# Side-chain replacements in a minibinder against DprA

The chosen site on the DNA-protecting protein DprA from Desulfurellales poses a problem of mixed chemistry. Arginines and lysines lie among aromatic and aliphatic side chains, so a binder has to cover nonpolar surface while accommodating the positive charges beside it.

Target sequence, possibly a single domain of the protein: MLQRNEIVIALSNSNIILKELSQFHSIEEIYEKHKPKVDTKKIDFDLDYIYKNNITVIDYFDKNYPQNLKNIDYPPLVLFVKGHFDSSKLFFSIVGTRYPSGYGEKCALIFSKELTLSNFSIVSGLARGIDSIAHKSCLENKGYSVGVLGCGIDIVYPKENQPLFDMMTQMGAIISEFAIQTPPNAYNFPRRNRIITGLSEGLLVVEADIKSGSLISAKYAQEQSKPVFAIPGEIFSKRSYGTNQLIKDGAFLAQEPSDIVFYFYREIKTTLNRNDENQQKPTLTKQEAYVLDAIEGEISLDEIACKVNLSIDELTCVIFDLELKGAIKRLDFDRVRKL

Starting sequence of the 94-residue minibinder: MTFLEAIILGEASFRSPLEYAEEALEELENIEYSEEDEEEVYELIEELVEGIDKLNNGIDLDDDSFTEEKYDLFNEVVLIVDDSEKLIKKIRNS

Modelled complex:
Amino acid sequence: MLQRNEIVIALSNSNIILKELSQFHSIEEIYEKHKPKVDTKKIDFDLDYIYKNNITVIDYFDKNYPQNLKNIDYPPLVLFVKGHFDSSKLFFSIVGTRYPSGYGEKCALIFSKELTLSNFSIVSGLARGIDSIAHKSCLENKGYSVGVLGCGIDIVYPKENQPLFDMMTQMGAIISEFAIQTPPNAYNFPRRNRIITGLSEGLLVVEADIKSGSLISAKYAQEQSKPVFAIPGEIFSKRSYGTNQLIKDGAFLAQEPSDIVFYFYREIKTTLNRNDENQQKPTLTKQEAYVLDAIEGEISLDEIACKVNLSIDELTCVIFDLELKGAIKRLDFDRVRKL
Amino acid sequence: MTFLEAIILGEASFRSPLEYAEEALEELENIEYSEEDEEEVYELIEELVEGIDKLNNGIDLDDDSFTEEKYDLFNEVVLIVDDSEKLIKKIRNS
Repeated sequence: MLQRNEIVIALSNSNIILKELSQFHSIEEIYEKHKPKVDTKKIDFDLDYIYKNNITVIDYFDKNYPQNLKNIDYPPLVLFVKGHFDSSKLFFSIVGTRYPSGYGEKCALIFSKELTLSNFSIVSGLARGIDSIAHKSCLENKGYSVGVLGCGIDIVYPKENQPLFDMMTQMGAIISEFAIQTPPNAYNFPRRNRIITGLSEGLLVVEADIKSGSLISAKYAQEQSKPVFAIPGEIFSKRSYGTNQLIKDGAFLAQEPSDIVFYFYREIKTTLNRNDENQQKPTLTKQEAYVLDAIEGEISLDEIACKVNLSIDELTCVIFDLELKGAIKRLDFDRVRKL
Repeated sequence: MTFLEAIILGEASFRSPLEYAEEALEELENIEYSEEDEEEVYELIEELVEGIDKLNNGIDLDDDSFTEEKYDLFNEVVLIVDDSEKLIKKIRNS
């Protein structure tokens, strides 16, 4: 009789994947139904790797398996994890070209930073370009980031991203559905993209030509009923053809990070209104109450910062939470009033 | 089975983009459609023909080594085929 981790490895090595898993109650049940080939030498190698490298193995039935991911078609049966996976986070995906312009680099940096500061955890694919910038910006702003691989958890691809992989292992997580030793190849990157979007509440595409692989992520997001945002660009730039086309096809034009943040604020408010007969207003933290008391009339964030002993970064977080809780209204770029 | 499903299931090969594109093209050329769909059908046929030409003339499909050129063309064809498969399904269900 194989132990649980041996069962998981056997299913992974045989690439067992099903359109839906809701009729099953355990990984052992799937193993007994499919009876995959057992290569004892490969299993022993994989177990040794997992042990020596502190790899976590999550199956679909684990309590730590991400709930958003259960709802997609073909949910990964197994996830190999390096670092510290926290499935309770509110995830948002940022993807784009492997060869961004200076404009694209700046957009990825700013959007990832501001979404991180707005309590989103950033998901991407650890590829060159936009992916790497989004991860780095999130981590540099003390956020939580998850990278999803198109190869085995044991492989750093591309090799120049080794420092980013090290940061992700310490401050976030790297995950893979692929069996240990699976090489990177062209087929597995489009497959992996369903997990990037499947973890997430929505997707931002920063720069993409008309036929970019990051547009496959947009298709998955649409199929998963998740909002797609795209940053517009110049009509003669190849890197903007894909993003401009997404907008023409109904994706949300992202002009600034608040376009994304306010989308989810409206979603939260709609859910609360359906249950408002039985709901109480959210309570304020001591810090939130202190900041709220400093807001008199129409006032700028700089004026509030002068009244309270908070950095601009700290104040921005408190103001965002107060706005989400319905205690204040933003009037323009930097002014608010009490509601 | 759709092309994206074949990819997810691990059933795609380097020849799969050509095979799925040729199948989608044949279906679109022979499907009965309304005037409402005419422009989109013609546009996708044109895109499929161009993608098939690039596959046949732009890369070596018998060499399965990874290159970024093959990866980019592969993704391009996945997008065109996915759009085509969805339109075919829409027309057949109408």

All structures and binding effects described here were computed, and none was measured in a laboratory. Each variant was made from, and compared with, the best design so far, called the working design. Replaced residues always belong to the binder.

## Helix 4 and the target's arginines

The first variant combined E68->W and F74->L, both in helix 4. E68 had formed salt bridges with target R98 and R128 and a hydrogen bond with Y99, while F74 had rested on target A186, Y187 and P190. The modelled interaction became far weaker. No reliable bound arrangement emerged, so new contacts could not be assigned. Losing the carboxylate, shrinking the nonpolar side chain at position 74, or both could have been responsible.

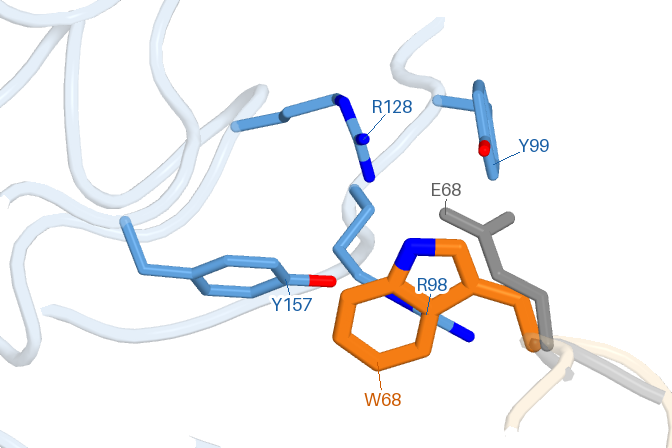
E68->W, laid onto the earlier design's pose near target R98, Y99, R128 and Y157, with the old side chain gray, the new one orange and target residues blue. Throughout, dashed lines are the polar contacts of just the one model drawn; the text counts only contacts that most of the models share.

E68->R was next paired with D82->E. The original aspartate, farther along helix 4, had made a salt bridge with target K219 and lain near the like-charged E223. This variant was also expected to be a much weaker binder, and its placement on the target was again uncertain. An arginine facing two target arginines would plausibly be repelled, although the longer acid at position 82 may have contributed.

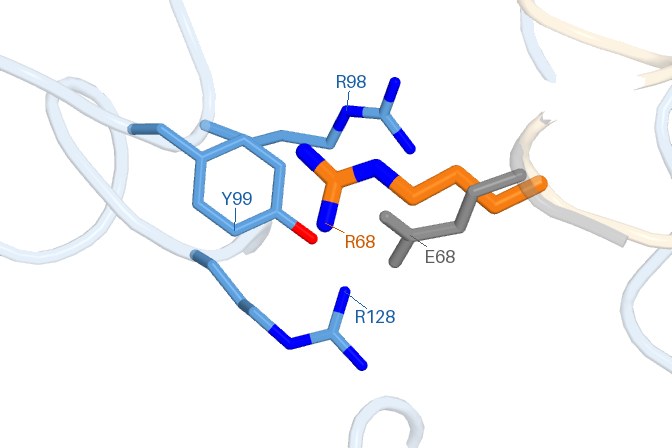
E68->R, laid onto the earlier design's pose beside target R98, Y99 and R128.

## Helix 4 and the surface around target I216

E76->Q and L79->F altered two helix 4 residues that touched target K211, with L79 also lying against L215, I216 and K219. The modelled interaction weakened. Q76 retained the contact with K211, whereas F79 kept three of the leucine's partners but lost I216. A rigid ring may have fitted this surface less well than a branched aliphatic chain, though the removal of a negative charge near K211 could also have mattered.

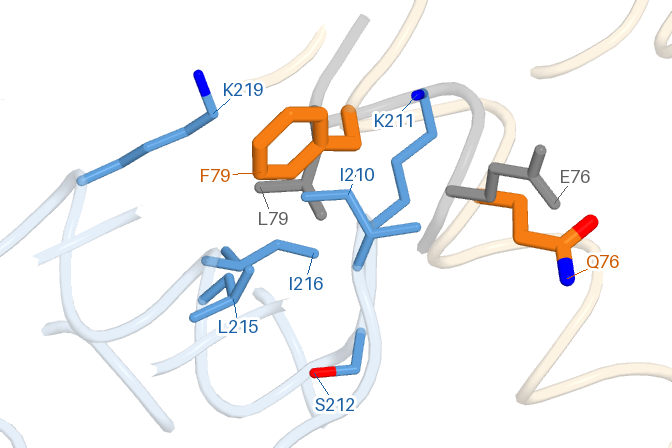
L79->F and E76->Q with target I210, K211, S212, L215, I216 and K219.

Another variant joined L79->Y, at the same leucine, to E5->F in helix 1, where the glutamate had only grazed target Y74. A far weaker binder was predicted. F5 gained contacts with target D73, Y74 and E223, but Y79, like F79, no longer reached I216. That shared loss suggested a poor fit for aromatic rings at position 79. Placing a nonpolar ring against two target acids at position 5 may have added to the cost.

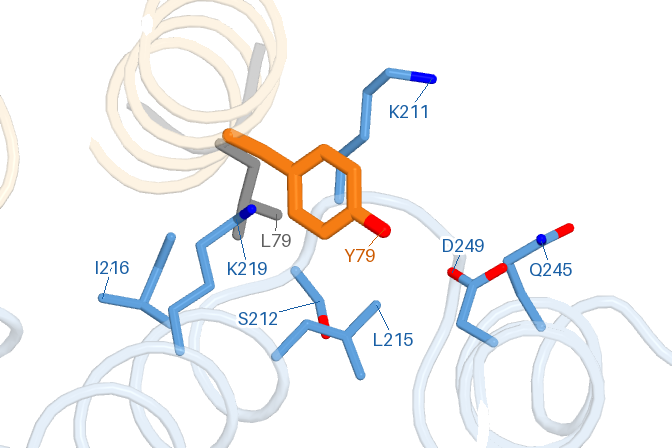
L79->Y among target K211, S212, L215, I216, K219, Q245 and D249.

E68->F and L79->M together replaced the glutamate that paired with target R98 and R128 and the leucine that covered I216. The modelled interaction stayed about the same, and the starting sequence remained the working design. M79 held on to target L215, I216 and K219, while binder D72 picked up the K211 contact that position 79 had lost. F68 lay against both arginines, where contact between the ring and the cations may have compensated for the missing salt bridges. A negative charge at position 68 was therefore not indispensable in the model.

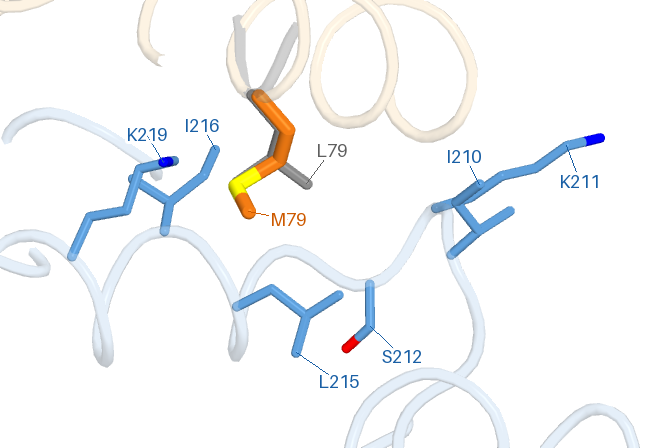
L79->M, drawn with target I210, K211, S212, L215, I216 and K219.

L79->M was then combined with L9->Y in helix 1, whose leucine had leaned on target Y74. The variant was expected to bind about as well as the working design and was not kept. M79 preserved all of the leucine's partners, and Y9 added target I17 to the Y74 contact. Binder I8 traded target Y220 for I17, while at target Y187 the packing of binder F14 gave way to contacts from binder P17 and D62. These shifts may have balanced out. In both variants methionine retained I216, consistent with a flexible chain fitting where rings did not.

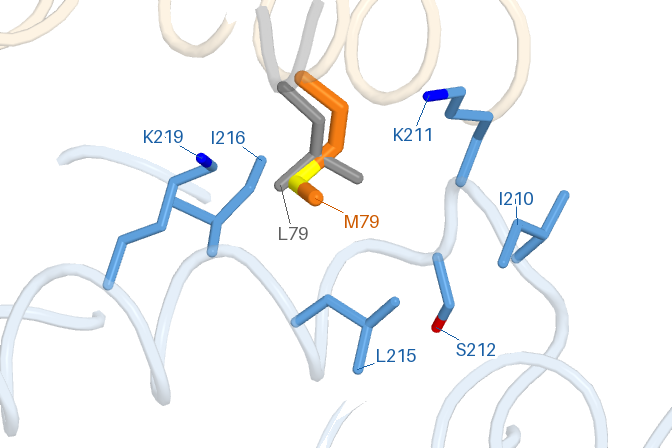
L79->M in the variant that also carried L9->Y, with target I210, K211, S212, L215, I216 and K219.

## Helix 1 and target Y220

L4->A and E5->D shortened neighbouring residues in helix 1. L4 had brushed target I216, Y220 and E223, and E5 had just reached Y74. The modelled interaction got weaker. A4 made no lasting contact, D5 settled against target Y74, and binder N75 lost its contact with target G213. The leucine may have helped to seat the helices despite its light contacts, but the two replacements were not tested separately.

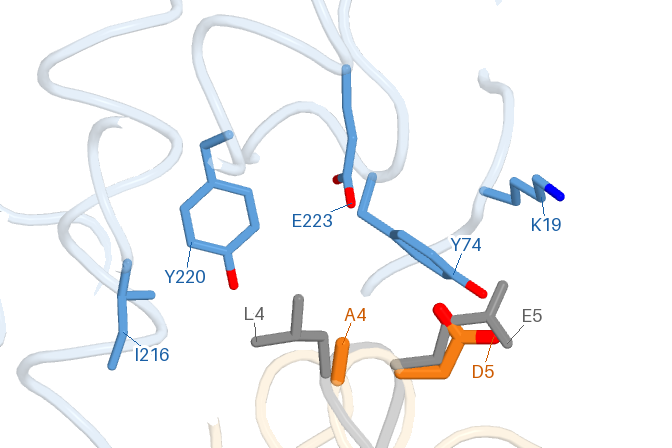
E5->D and L4->A near target K19, Y74, I216, Y220 and E223.

## The patch around target Y187 and F189

E47->G in helix 3 accompanied Y71->D in helix 4. E47 had no persistent target partner, whereas Y71 had lain against target R98, A186 and F189. Predicted binding was essentially unchanged, so neither replacement was retained. G47 remained out of contact, and D71 exchanged the ring's packing for a salt bridge with R98. Binder E68 also packed against R98, and binder P17 and D62 reached target Y187. Charge pairing and these additions apparently offset the lost nonpolar contact.

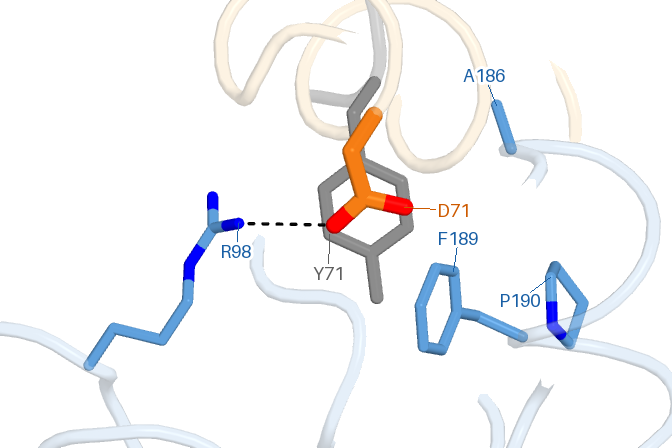
Y71->D beside target R98, A186, F189 and P190.

F14->L, in the loop after helix 1, came with N57->Y in helix 3. F14 had packed against target Y187 and hydrogen-bonded to it through the backbone, while N57 had no regular contact with the target. The variant was expected to be a stronger binder and became the working design. L14 only skimmed Y187, and Y57 stayed off the interface. The contacts did not explain the gain, which could not be assigned to either replacement alone.

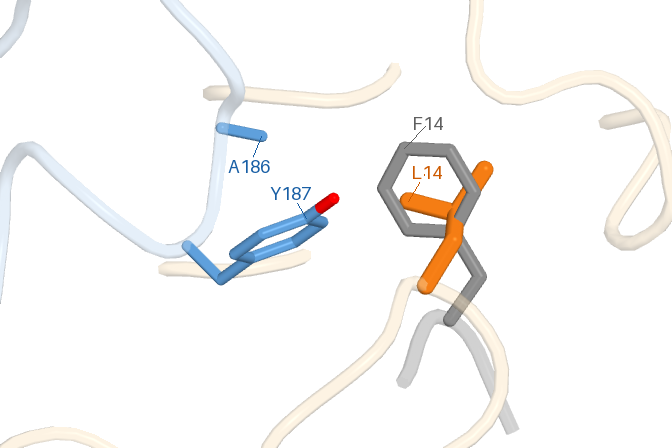
F14->L next to target A186 and Y187.

On this background, L14->F restored the phenylalanine in place of the leucine that skimmed target Y187, and E68->Q removed the charge that paired with R98 and R128. The modelled interaction weakened sharply, leaving no dependable bound structure. Because F14 had been compatible with a defined complex at the start, Q68 was the likelier cause, although the reversion may also have had a cost. Glutamine offered the arginines neither an opposite charge nor the aromatic face of phenylalanine.

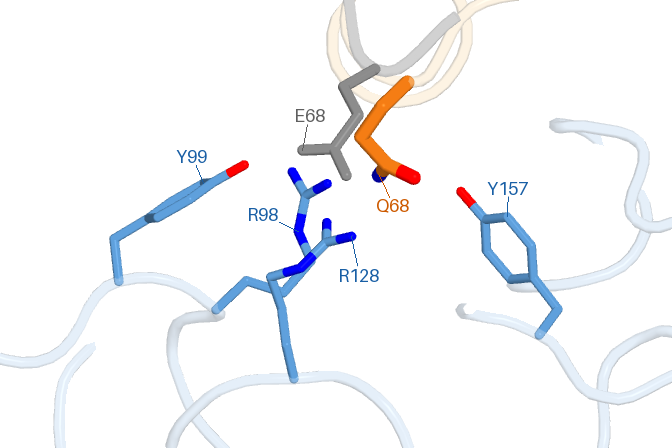
E68->Q, laid onto the earlier design's pose near target R98, Y99, R128 and Y157.

I7->V and Y71->R followed. I7, in helix 1, had covered target P190 and R191, and Y71 had contacted R98, A186 and F189. The result was expected to be a far weaker binder. V7 touched only R191, and binder E68 lost its hydrogen bond to target Y99. R71 still lay on R98 and F189 but brought a positive charge close to target R98 and R192. Repulsion was a likely explanation, given that aspartate had been tolerated at the same position.

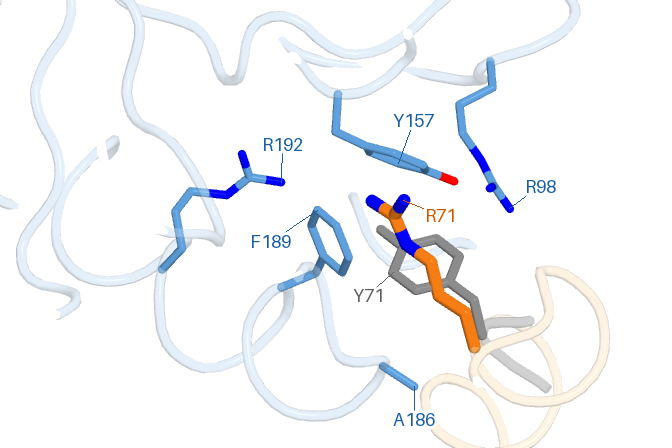
Y71->R among target R98, Y157, A186, F189 and R192.

I7->V, again at the residue over target P190 and R191, was next paired with S13->T, at a loop serine in marginal contact with target Y187. The modelled interaction grew stronger, and both replacements entered the working design. V7 kept both partners, and T13 still touched Y187 only lightly. Binder I80 gained target K211, while binder F66 and Y71 lost A186. These small changes offered no clear reason for the gain, but they strengthened the case that R71 had been the liability in the preceding variant.

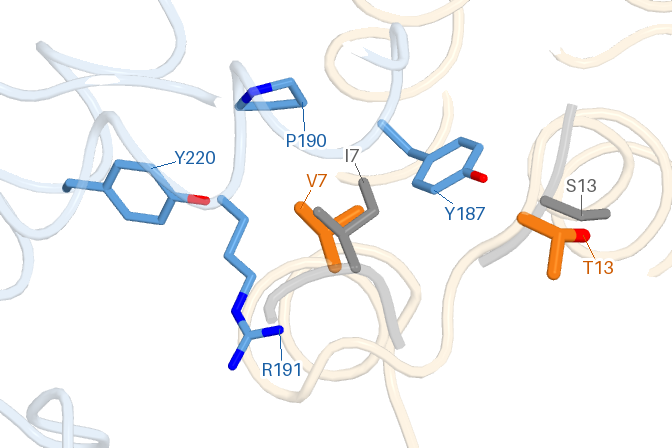
I7->V and S13->T with target Y187, P190, R191 and Y220.

## Position 13 and the flanks of the site

L9->Q and T13->Y replaced a leucine that now rested on target N15, L18 and Y74, and the threonine at the edge of Y187. A much weaker binder was predicted. Q9 hydrogen-bonded to target Y74, formed a backbone hydrogen bond with N15 and touched I17, but no longer packed on L18. Y13 had no stable contact, and binder D64 lost the hydrogen bond and packing it had acquired with target Y187. The new polar contacts may have been poor compensation for nonpolar packing, or the larger residue may have displaced the loop.

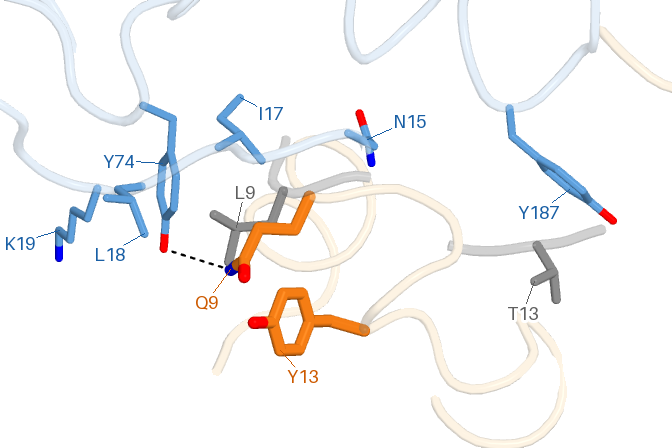
L9->Q and T13->Y with target N15, I17, L18, K19, Y74 and Y187.

T13->L, at the same threonine beside target Y187, was combined with D82->F, which replaced the salt-bridge partner of target K219. The modelled interaction got far weaker. F82 lay on K219 and E223 without pairing with either charge, and L13 was out of contact. Binder E5 gained target K19 and Y74, and binder F66 regained A186, but binder E47 lost a salt bridge to K211 and D64 again lost Y187. The forfeited salt bridges probably contributed, and the repeated loss at D64 suggested that bulk at position 13 disturbed the binder around Y187.

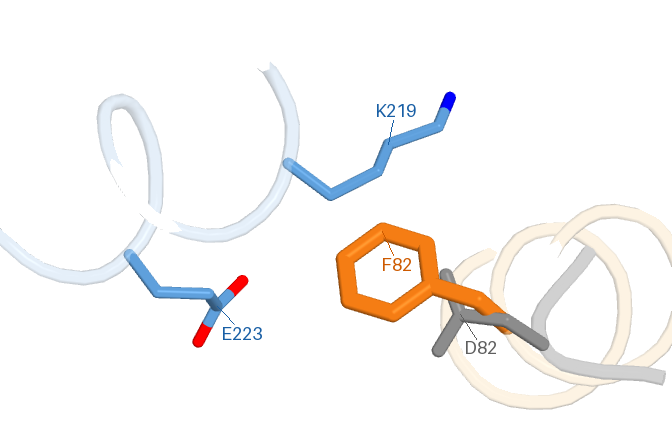
D82->F facing target K219 and E223.

## What the predictions favor at this site

The best design carried I7->V, S13->T, F14->L and N57->Y and was expected to be a far stronger binder than the starting design, with a confidently modelled interface.

Final sequence: MTFLEAVILGEATLRSPLEYAEEALEELENIEYSEEDEEEVYELIEELVEGIDKLNYGIDLDDDSFTEEKYDLFNEVVLIVDDSEKLIKKIRNS

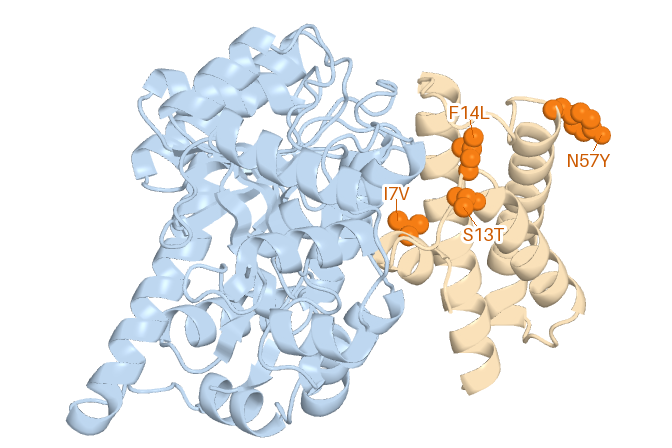
The final complex, with the target pale blue, the binder pale orange and the side chains that differ from the start shown as orange spheres.

The predictions favored a nonpolar core with complementary charges at its edges, although paired replacements left individual contributions uncertain. In helix 1, binder L4, V7, I8 and L9 covered target Y220, P190, R191, R194, Y74 and L18. Binder F66, Y71 and F74 provided aromatic packing around target Y187, F189 and P190, while V78 and L79 covered I216. Position 79 suited leucine or methionine, and position 13 a small residue such as threonine.

Binder E68 and D72 paired with target R98, E68 also with R128, D82 and D83 with K219, E47 with K211, and K86 with E223. Phenylalanine at position 68 and aspartate at 71 were tolerated without predicted gain. The predictions argued against arginine at either position, glutamine or tryptophan at 68, aromatic rings at 79 or 82, and bulky residues at 13.